The starting design is a 93-residue helical minibinder that rests its first and fourth helices against an Hpt domain-containing protein from Flavobacteriaceae. All structures and binding outcomes here come from computation, and none was measured in the laboratory.

Target: MSYNLDKLNELSGGDKDFNVSIIEVFLAETPADMDQLEEAVEAKDYEKIYQHAHKIKPNADLLGMNEALEAVLTIEGHARGDQDIASIVSLTSKVREELDKAYPYFRDYIQ

Starting design: DERRKERKERIHRVGLRQLIDHQMEVLKKKVNKEDRKKLRKLLEVIAEKMKKNGGLLSKKDIEDLQKRVKKIGIDEDVKDIILLILRVFEHLA

On helix 1, R7 and R10 form salt bridges with the target's acidic D15/D17 patch, while I11 and V14 lie against target F18. On helix 4, I81, L84, I85 and V88 cover a hydrophobic surface made of target L11, F18, I22 and V25. Beside them, D80 hydrogen-bonds to target H54, and R87 and H91 meet target E29. This design is the first baseline.

Q: What does R3K do in helix 1?

A: Predicted binding is essentially unchanged. Neither arginine nor lysine holds a steady contact with the target here, and the positive charge is kept. Binder V88 loses touch with target V25 at no evident cost.

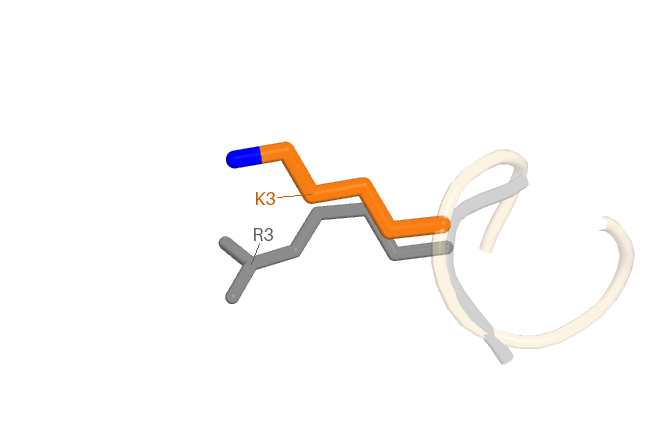
R3K, with no target residue near enough to draw; close-ups show the old side chain gray, the new one orange and target residues blue. Dashes in these pictures mark polar contacts in a single prediction; the text goes by what most predictions agree on, which may be fewer bonds.

Q: How does the helix 1 pair G15V and Q18V fare?

A: The mutant ranks worse. Where glycine only grazed target F18, V15 presses against it, but binder I11 loses that ring. Position 18 moves from target L11 to S12. The added bulk may displace existing packing, though neither mutation is tested alone.

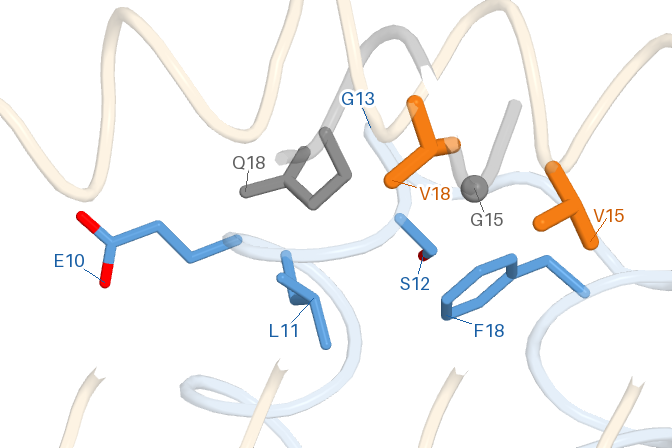
G15V and Q18V near target L11, S12 and F18.

Q: What follows from H22F in helix 1 with E76K in helix 4?

A: Predicted affinity is lower. H22 brushed target E10, whereas F22 finds no lasting partner. K76 turns a faint contact with target H54 into a closer one and hydrogen-bonds to target Y50, but it brings positive charge near target K57. That repulsion may contribute, as may binder R10's lost salt bridge to target D15.

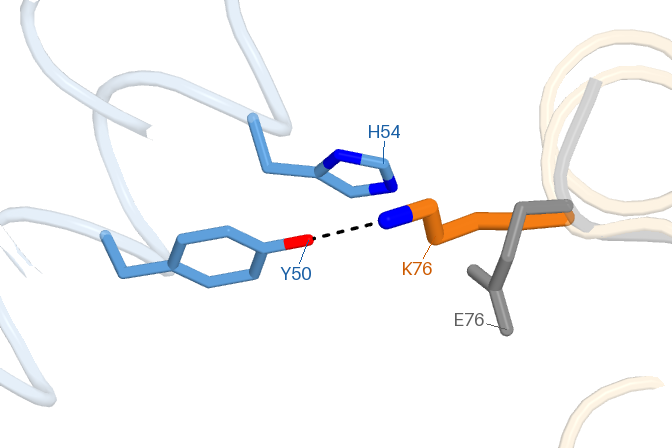
E76K with target Y50 and H54.

Q: What if R10F and R87L replace an arginine on each interface helix?

A: The mutant scores about level with the baseline. F10 gives up the salt bridges to target D15 and D17 and only skims D17. L87 trades the bridge to target E29 for packing against target V25, and no longer puts a like charge beside target K55. Binder L19 gains target F18 as I11 and V14 lose it. Gains and losses may cancel, so these bridges appear replaceable.

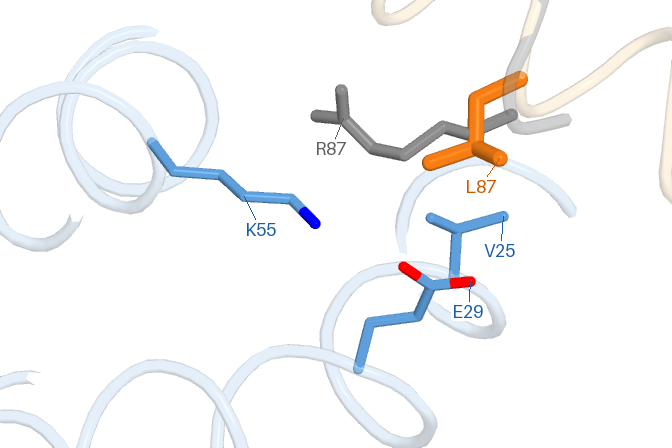
R87L with target V25, E29 and K55.

Q: How does R40K in helix 2 compare?

A: Predicted binding stays about the same. Neither side chain engages the target, and one long cation plausibly serves as well as another. The baseline is still the starting design.

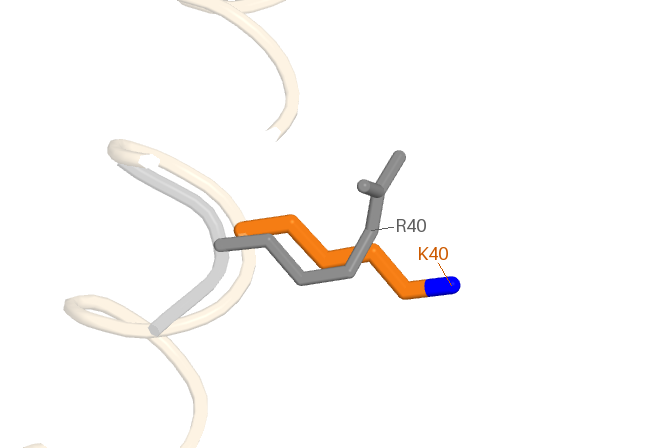
R40K, with no target residue within drawing distance.

Q: What happens with D80F in helix 4?

A: Predicted affinity is far lower. Aspartate hydrogen-bonded to target H54 and nestled against both H54 and P58, while phenylalanine keeps only P58. Binder R87 and V88 also lose contact with target K55 and V25, respectively. With just one mutation, the loss traces to position 80, where a large ring probably cannot replace a compact hydrogen-bond acceptor.

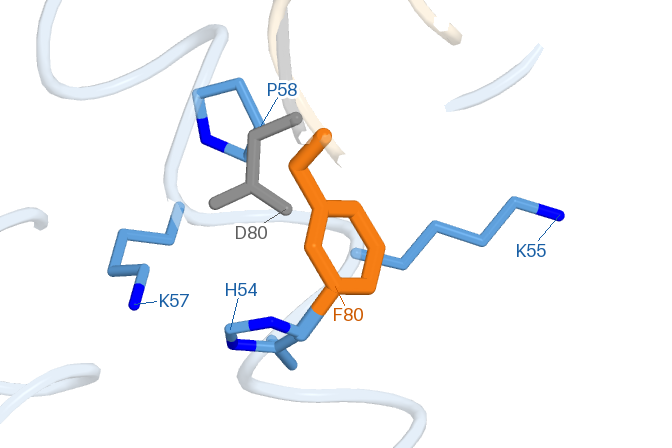
D80F among target H54, K55, K57 and P58.

Q: What comes of I11V with L16A, both in helix 1?

A: This mutant ranks better and becomes the baseline. I11 touched target D17, F18 and S21, whereas the shorter valine touches just D17 in this model. Position 16 has no steady target contact before or after. Elsewhere, binder I85 gains target L11, while Q18 loses it and V14 loses target F18. Smaller side chains may let the helices settle differently, but the contacts give no clear explanation, and neither mutation can take the credit alone.

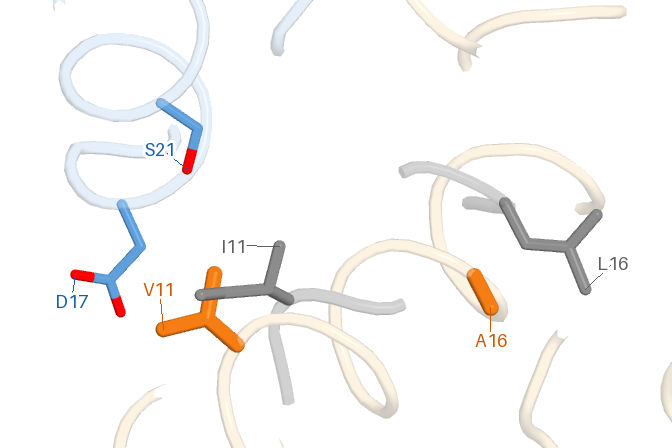
I11V and L16A with target D17 and S21, the old binder overlaid on the new pose.

Q: How do E76K and L84R in helix 4 affect the design?

A: The mutant scores far below the new baseline. L84 lay against target I22 and P58. Arginine instead reaches target V25 and hydrogen-bonds to N59 and the backbone of I22, but it puts a charge into largely hydrophobic surroundings, which is probably costly. K76 again meets target H54 close to the like-charged K57, and binder D80 loses its packing against H54. Either mutation could contribute.

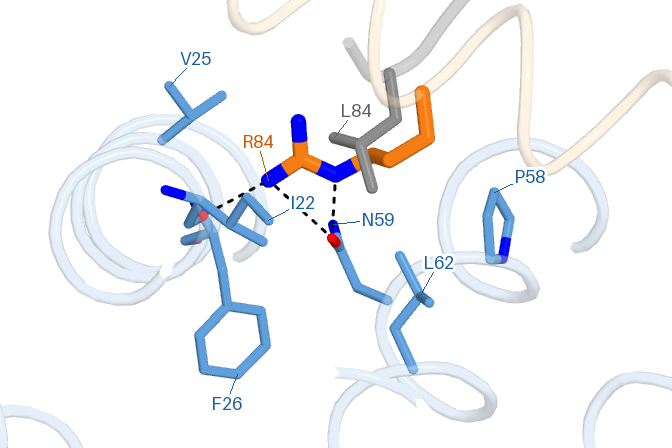
L84R among target I22, V25, P58, N59 and L62.

Q: What about I81F and L84I, on the hydrophobic face of helix 4?

A: Predicted binding is reduced. F81 touches target L11 just as isoleucine did. I84 keeps target P58 but swaps I22 for L62. Binder D80 no longer packs against target H54, nor V88 against V25, although R7 gains a salt bridge to target E24. Both positions remain nonpolar, which suggests that shape matters too.

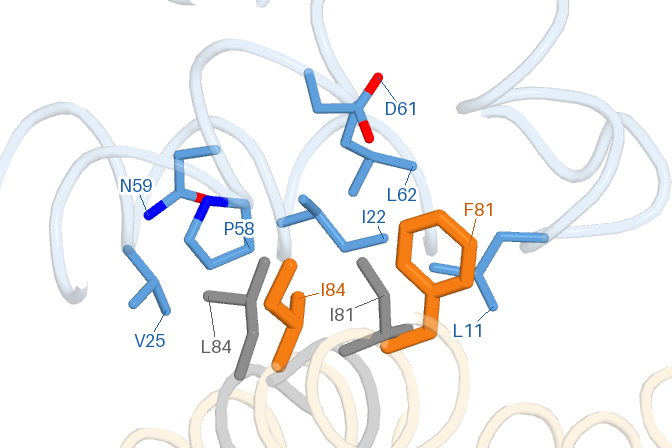
I81F and L84I near target L11, I22, P58 and L62.

Q: Where do L27D in helix 1 and D80S in helix 4 leave the design?

A: It ranks far worse. In the baseline, L27 lies against target L11; aspartate loses that contact, and binder I81 and I85 lose L11 too. S80 lacks the hydrogen bond to target H54 and hardly reaches H54 or P58. A hydrophobic cluster and a polar contact are disturbed together, so their shares cannot be separated.

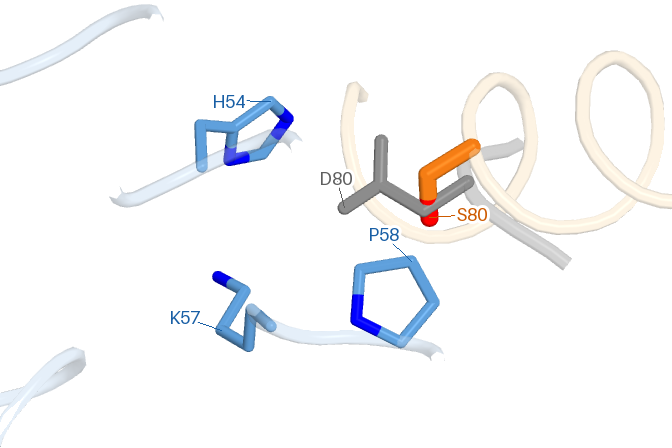
D80S with target H54, K57 and P58.

Q: What results from D80E with R87Y in helix 4?

A: Predicted affinity is much lower. The mutant cannot be placed reliably on the target, so nothing can be said of its new contacts. Previously, D80 bonded to target H54 and R87 paired with target E29. Glutamate keeps the charge but may be too long, and tyrosine may fit poorly; the pair leaves this open.

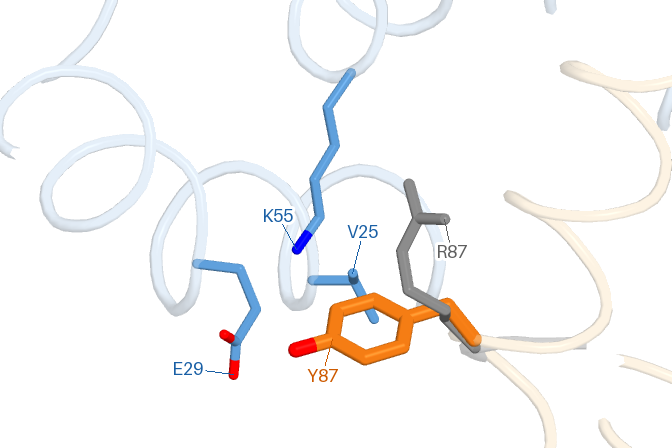
R87Y with target V25, E29 and K55.

Q: What does Q23M do in helix 1?

A: Predicted binding is effectively unchanged. Methionine lies against target L11 and F18, as glutamine does in the baseline, so similar reach seems to suffice whatever the polarity. Binder R7 picks up contacts with target D17, V20 and S21 without evident benefit.

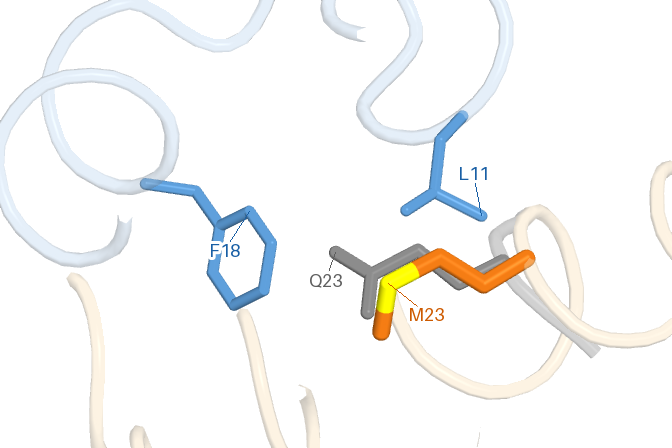
Q23M beside target L11 and F18.

Q: How does the helix 4 pair E76K and V88S fare?

A: It scores far below the baseline. Valine covered target S21, I22 and V25, while the small, polar serine keeps only S21, probably leaving hydrophobic surface uncovered. K76 hydrogen-bonds to target Y50 and leans on H54, again near K57. Every mutant carrying E76K ranks worse, but each has another mutation, so its own cost is unknown.

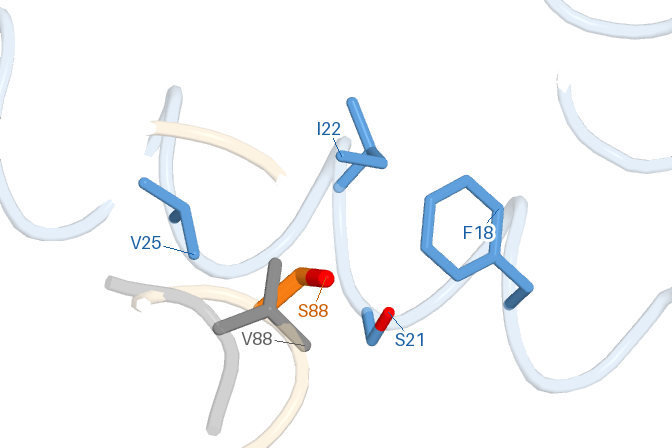
V88S with target F18, S21, I22 and V25.

Q: What does R3K do now that the baseline carries I11V and L16A?

A: This time the mutant ranks worse. Position 3 has no steady target contact with either side chain, so the interface does not account for the drop.

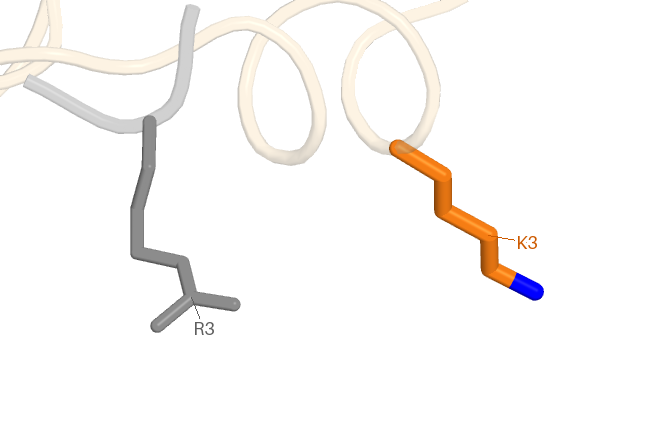
R3K, with the old binder overlaid on the new pose and no target residue near enough to draw.

Q: What is the effect of R17K in helix 1?

A: Predicted binding is improved, and R17K joins I11V and L16A in the baseline. Neither arginine nor lysine makes a steady target contact here. An indirect effect on the helix is possible, but the contacts offer no reason for the gain.

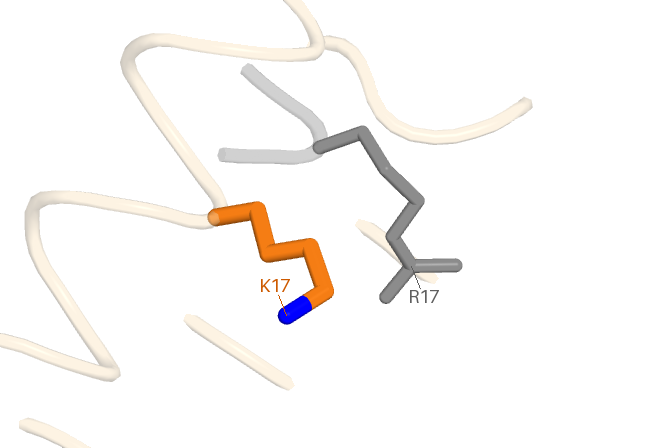
R17K, with no target residue within drawing distance.

Q: And R3K on the baseline that includes R17K?

A: Predicted affinity is about the same, and the baseline stands. Position 3 again stays clear of the target. Across the backgrounds tried, lysine there never helps, and its one drop remains unexplained.

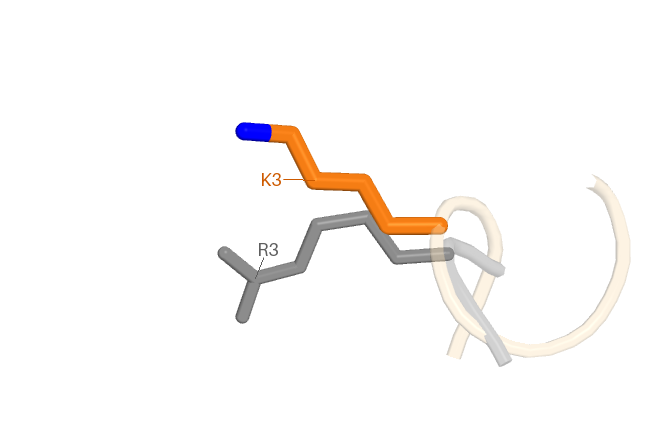
R3K, with no target residue close enough to show.

The best design carries I11V, L16A and R17K, and it ranks far better than the start, with a confidently predicted interface.

Final design: DERRKERKERVHRVGAKQLIDHQMEVLKKKVNKEDRKKLRKLLEVIAEKMKKNGGLLSKKDIEDLQKRVKKIGIDEDVKDIILLILRVFEHLA

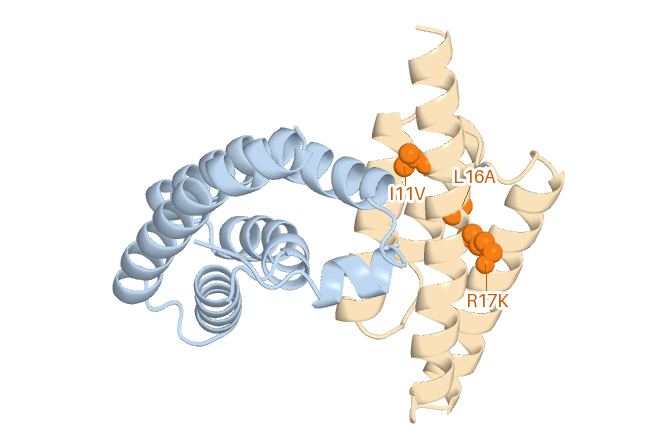
The final complex, with the target pale blue, the binder pale orange and side chains that differ from the start as orange spheres.

For this target, the predictions favor a helix 4 with aliphatic side chains. In the final model, binder I81, L84, I85 and V88 cover target L11, F18, I22, V25, P58 and L62. Beside them, the best-supported requirement is aspartate at binder position 80, hydrogen-bonded to target H54. Binder D77 pairs with target K57, and H91 hydrogen-bonds to target E29. R10 and R87 bridge to target D15/D17 and E29, respectively, although a mutant with both made hydrophobic ranks about as well.

On helix 1, the predictions favor valine at 11, against target D17 and F18 in the final model, together with alanine at 16 and lysine at 17, which act without steady target contact. They disfavor a bulky ring at 80. On the weaker evidence of paired mutations, they also disfavor serine or glutamate at 80, charge at 27 or 84, serine at 88, lysine at 76 near target K57, and reshaping the side chains at 15 and 18 or at 81 and 84.